# A minibinder against a bacterial decarboxylase

A tyrosine sits at the end of a helix on the target, bacterial 2-oxo-4-hydroxy-4-carboxy-5-ureidoimidazoline decarboxylase, offering both a ring to pack against and a hydroxyl to hydrogen-bond with. The binder is a 77-residue helical miniprotein. All structures and outcomes here are computed, and none has been tested experimentally.

Target sequence: MTSRPTDTDTTKASTIQALNALPESELRTQLRACCAANTWVEGMLAARPYADLADLHRQAENLWPSLSEADWLEAFDAHPQIGDINSLKAKYADTQATAGHEQAGASGASDDVLQRLKTQNEAYVARFGFIFIVCATGKSATEMLELLEARLPNTRAQEIDNAAREQAQITHLRLEKLL

Starting binder: MTPEERWERVLERIRRDEGDFIAEAIAEIARDAASPRFDIDEVAGDLRSFLSQLPIYDEDDVDEMIDAFVAYARDRR

That tyrosine is Y92. Initially, binder helices 2 and 3 cover it and nearby I85 and L88, with salt bridges to target K89 and K91. Edits are always to the binder, and residues numbered above 77 are always the target's. Each variant is compared with the parent sequence, the best design so far.

## Helix 2 and its neighbours

With F21E+A25Y+D32I+V43F, predicted binding drops. No reliable pose emerges, so the new contacts are unknown. Plausibly, a charge suits F21's place against target I82 poorly, or the new rings crowd I85 and Y92.

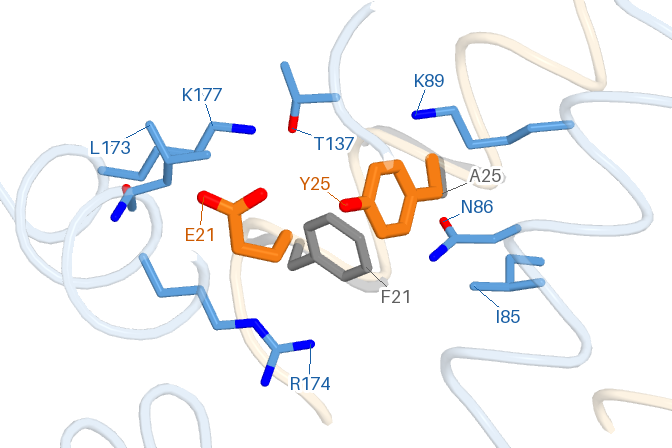
F21E and A25Y overlaid on the earlier pose near I85, K89 and R174, with old side chains gray, new ones orange and target residues blue. Each close-up shows one of several predicted models, with close polar atoms joined by dashes; some don't hold up in repeat predictions, and the text doesn't count them.

E28V+D32N+Q53K registers a rise in predicted affinity and becomes the parent sequence. On helix 2, V28 trades a salt bridge with target K89 for packing. D32 only grazed the target, whereas N32 hydrogen-bonds to the Y92 backbone and lies against D94, where a neutral amide should be more welcome than another acid. On helix 3, K53 gives up Q53's hydrogen bond to D84. The pose also shifts, pairing binder E18 with R174, so no single edit can take credit.

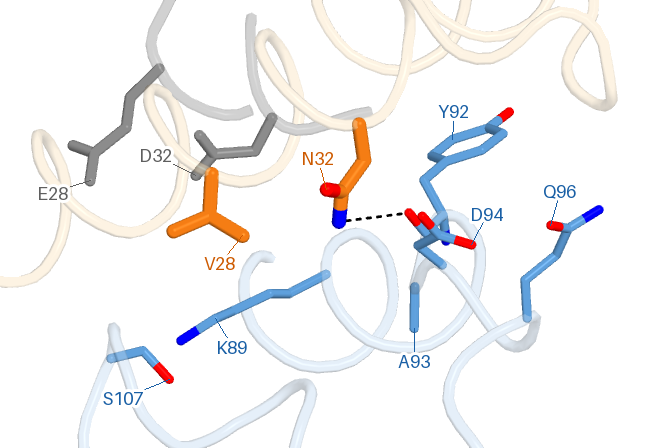
D32N and E28V beside target K89, Y92 and D94.

For R37K, the computed verdict is neutral, and the parent sequence stays. This loop arginine hydrogen-bonds to target T95, while lysine only brushes D94 and T95, suggesting that the bond is worth little.

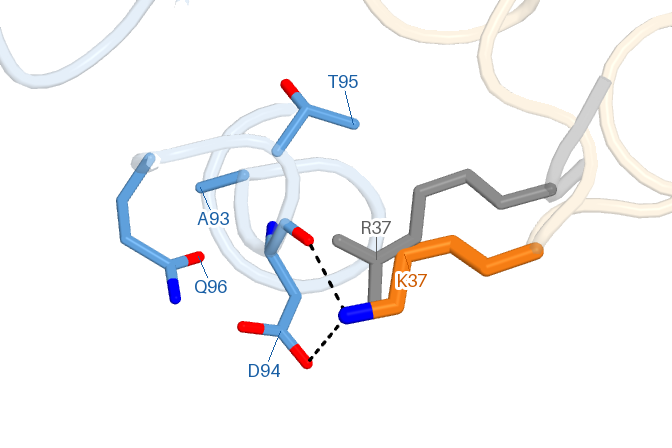
R37K near target D94 and T95.

The model returns greatly improved binding for F21Y+A25L+F50Y+L54F, and these edits are kept. F21 lay against target I82, A141 and M144. Y21 keeps I82, reaches L114 and L117, and hydrogen-bonds to N86 and the K118 backbone, satisfying both ring and hydroxyl. The larger L25 adds K89 to its contact with I85. Y50 on helix 3 and F54 just beyond keep their predecessors' partners, including P80. The contacts point toward position 21, though they do not isolate it.

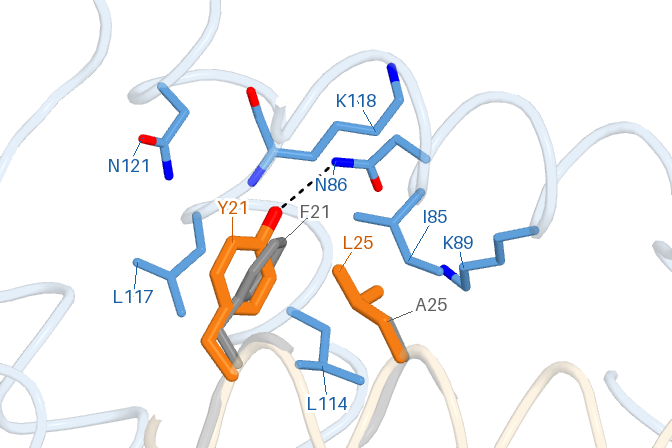
F21Y and A25L near target I85, N86, L114 and K118, with the old binder laid onto the new pose.

The model suggests that Y21D+F38I leaves affinity far lower, so it is dropped. D21 retains only I82, losing the leucines and the hydrogen bonds, and a short acid is a poor match for such greasy surroundings. In the loop, I38 still meets target Y92 but loses the phenylalanine's contacts with A93 and D94. Either loss could matter.

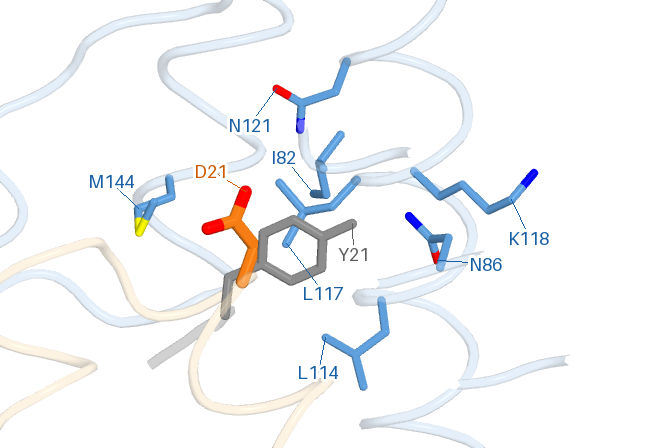
Y21D among target I82, N86, L114 and L117.

## The rim and the loop beside Y92

In the E18N+D20S+S35N variant, the binder's predicted hold is about the same, and nothing is carried forward. N18, on helix 1, gives up the salt bridge to target R174. S20 stays against S140 while its backbone hydrogen-bond partner switches from A141 to K139, and N35 bonds to D94 as serine did. Gains and losses may be cancelling.

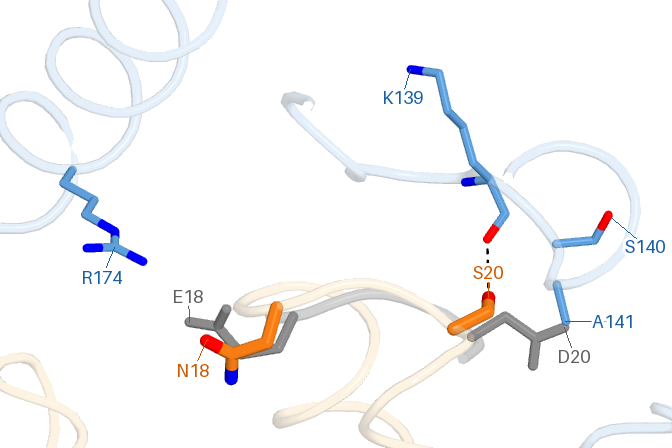
D20S and E18N near target K139, S140, A141 and R174.

With F38M, binding falls in the model, and F38 stays. Methionine keeps target Y92 but loses A93 and D94, as isoleucine did. Despite some new contacts elsewhere, binder D20 and Y21 also lose hydrogen bonds to the target backbone. A flat ring probably seats this loop better than a flexible chain.

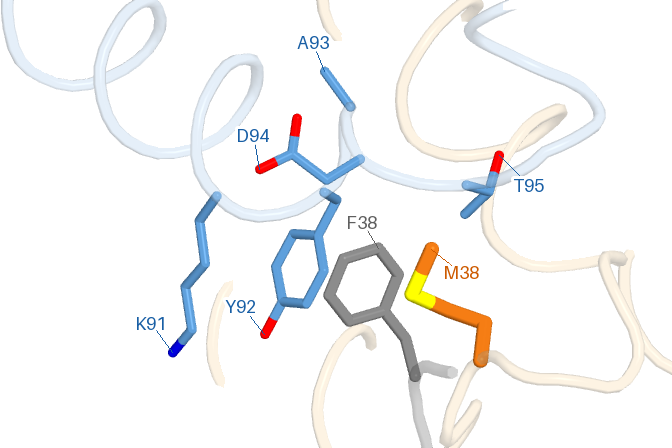
F38M beside target Y92, A93 and D94.

I22M+R37K moves predicted affinity up and becomes the parent sequence. On helix 2, I22 hardly reached target I85, while the longer M22 packs against it. K37 surrenders the salt bridge that R37 makes with D94 in this pose, and binder Y50 gains a hydrogen bond to the Q81 backbone. Since R37K was neutral in an earlier background, M22 is the likelier contributor.

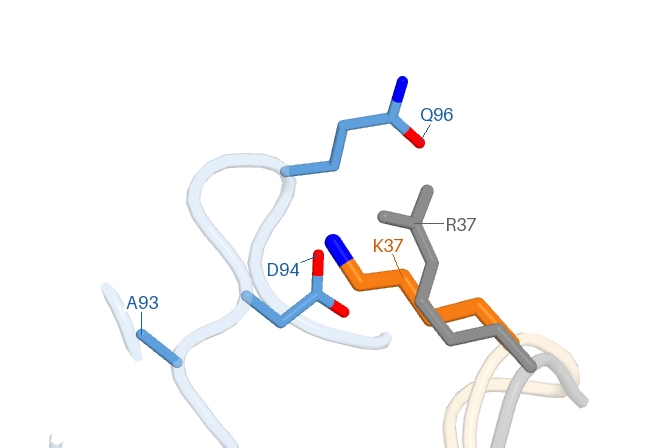
R37K near target A93 and D94.

## The junction of helices 1 and 2

For E18Q+E24D+V70K, the computed verdict is strongly unfavorable, and the variant is set aside. Q18 loses the salt bridge to target R174, and D24 moves from L114 to A106. Position 70, on helix 4, has no stable target contact either way, so any effect there is presumably indirect, perhaps through the binder's fold.

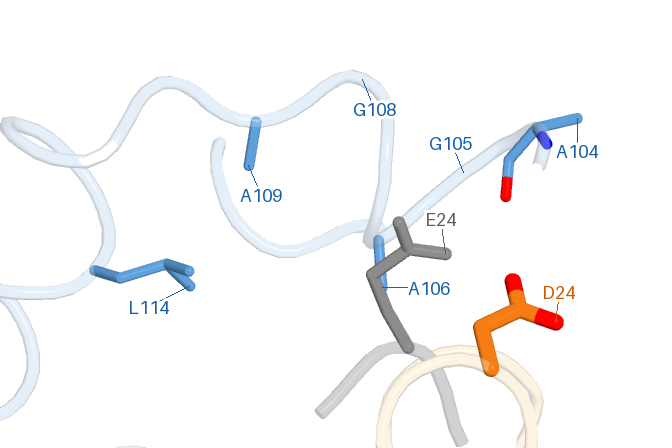
E24D near target A106 and L114.

The model gives improved binding for D20A, which is kept. Both side chains rest on target S140, so the contacts do not explain the gain. Alanine may help by favoring the start of helix 2 or by sparing a carboxylate the cost of shedding water.

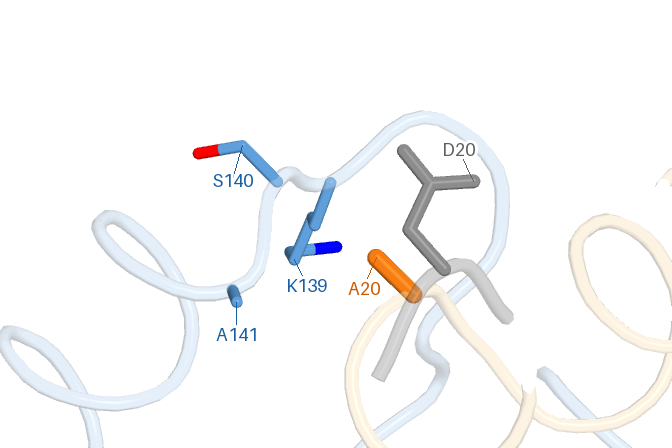
D20A beside target K139, S140 and A141.

The model suggests that E24D alone leaves affinity about where it was, so E24 stays. Glutamate only skims target L114, while aspartate lies against G108 and hydrogen-bonds to the A109 backbone. These new contacts bring no evident benefit.

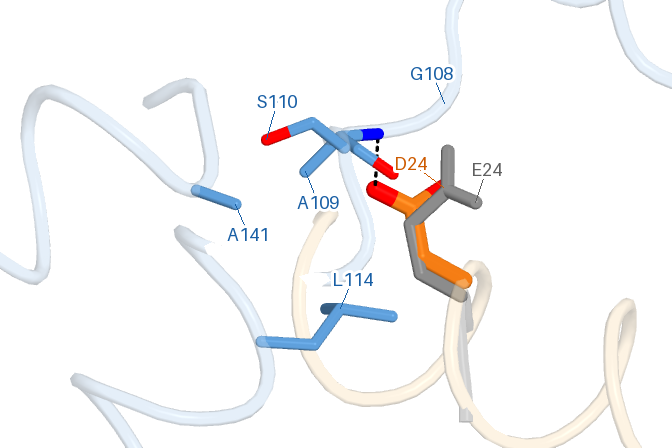
E24D near target G108, A109 and L114.

## Around Y92 and R174

In the F38W+E42M+D46M variant, the predicted hold is much weaker, and the edits are discarded. The model finds no convincing pose. In the parent sequence, E42 and D46 on helix 3 form salt bridges with target K91, and D46 also hydrogen-bonds to Y92. Methionine can replace neither interaction, and tryptophan may be too large for F38's place, but these effects cannot be separated.

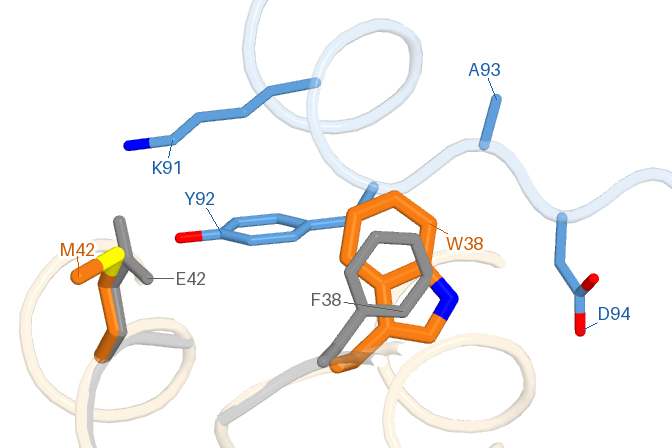
F38W and E42M overlaid on the earlier pose beside target K91 and Y92.

With E18Q alone, predicted binding declines, and E18 stays. Glutamine is similar in size but uncharged, and the salt bridge to target R174 gives way to a glancing contact. The charge therefore appears useful. The earlier neutral variant containing E18N may have been compensated by its other edits, perhaps by removal of the acid at 20.

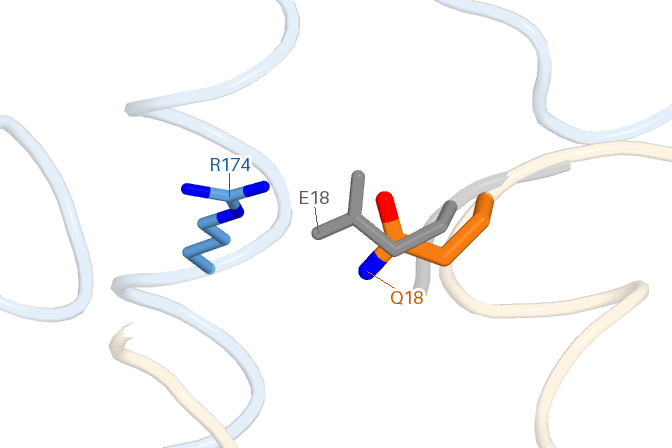
E18Q beside target R174.

## Along helix 2 and across to helix 3

M1P+E24D registers essentially flat predicted affinity and is not adopted. The binder's first residue has no lasting target contact as either methionine or proline. D24 again exchanges a light touch on L114 for G108 and the A109 backbone, consistent with its neutral result alone.

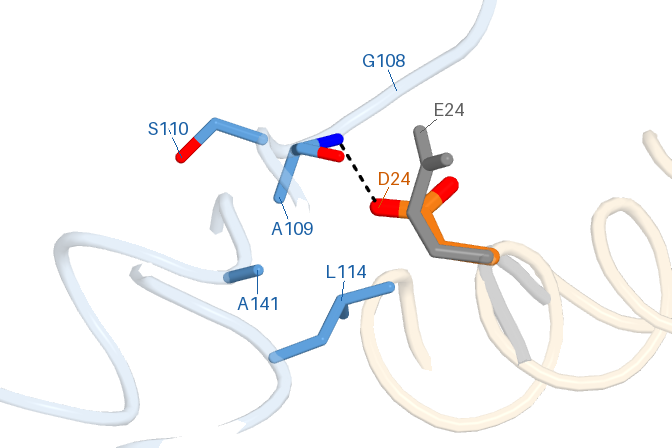
E24D near target G108, A109 and L114.

For Y21F+L25F, the computed verdict is heavily unfavorable, so the parent sequence stands. Without the hydroxyl, F21 loses the hydrogen bonds to target N86 and K118, leaves L114 and returns toward A141 and M144. F25 keeps all of leucine's partners: I82, I85, N86, K89 and L114. The missing hydroxyl is the more visible explanation, although crowding by F25 is also possible.

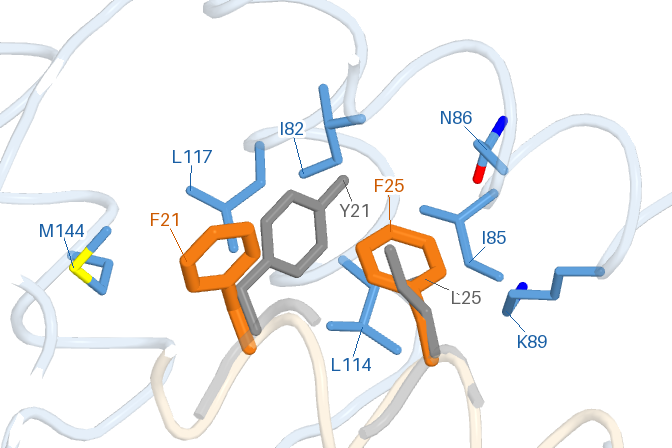
Y21F and L25F among target I82, I85, N86 and L114.

The model reports practically unaltered binding for A34I, which is not kept. Neither side chain at this end of helix 2 makes steady contact with the target. Binder N32 loses its packing against D94, apparently at little cost.

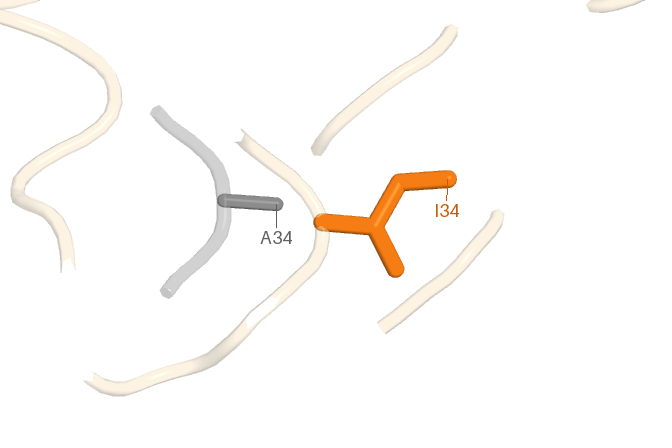
A34I, with no target residue close enough to draw.

The model suggests that M22I+L25A+Y50F+I56G leaves affinity much lower, and it is rejected. I22 still meets target I85, but A25 loses I82, N86 and L114. F50 gains L88 while losing P80 and the hydrogen bond to the Q81 backbone, and G56 has no side chain to lay against R174. Binder Y21 also loses its bond to K118. The loss may reflect thinner packing at several places.

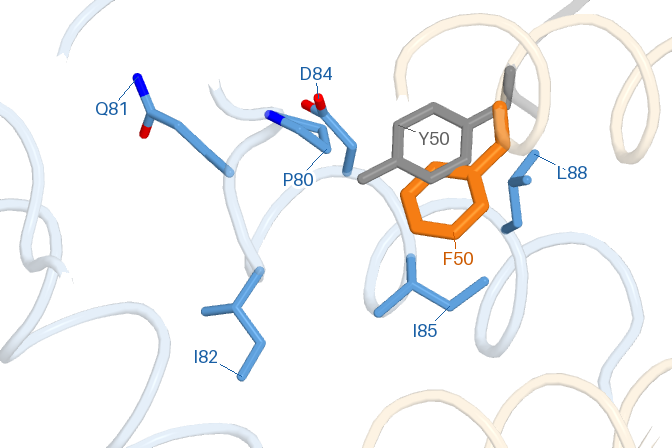
Y50F near target P80, Q81, D84 and I85.

## What the target favors

The best design is the parent sequence left by D20A, predicted to bind far better than the start, with a confidently modelled interface. It carries D20A+F21Y+I22M+A25L+E28V+D32N+R37K+F50Y+Q53K+L54F.

Final binder: MTPEERWERVLERIRRDEGAYMAELIAVIARNAASPKFDIDEVAGDLRSYLSKFPIYDEDDVDEMIDAFVAYARDRR

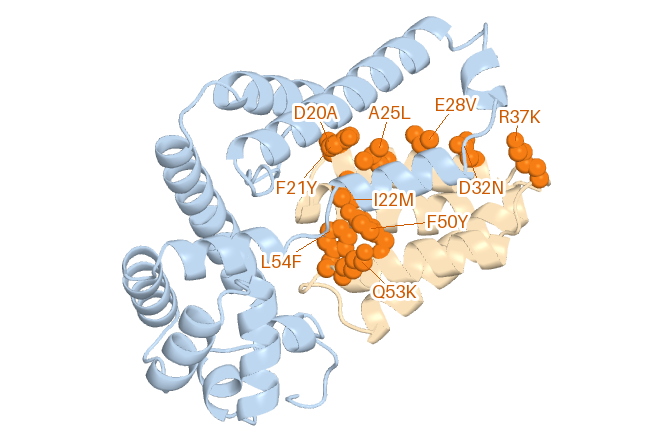
The final complex, with the target pale blue, the binder pale orange and side chains that differ from the start as orange spheres.

The predictions favor a hydrophobic face on helix 2, with M22, L25, I26 and I29 covering target I85. Beside it, they favor tyrosine at 21, its ring against I82, L114 and L117, with hydrogen bonds to N86 and the K118 backbone. Y50 similarly combines packing on P80 and I85 with a bond to the Q81 backbone. Support for these choices comes from combined edits and modelled contacts.

Around target Y92, the preferred arrangement is phenylalanine at 38, an amide at 32 and acids at 42 and 46 facing K91. Single edits support F38, an acid at 18 opposite R174, and alanine over aspartate at 20. The substitutions tried at 1, 24, 34 and 37 appear to matter little.

The predictions argue against swapping the ring at 38 for methionine or neutralizing E18. Less directly, they discourage putting an acid at 21, removing that tyrosine's hydroxyl, shrinking L25 or I56, and replacing the acids facing K91 with hydrophobic side chains.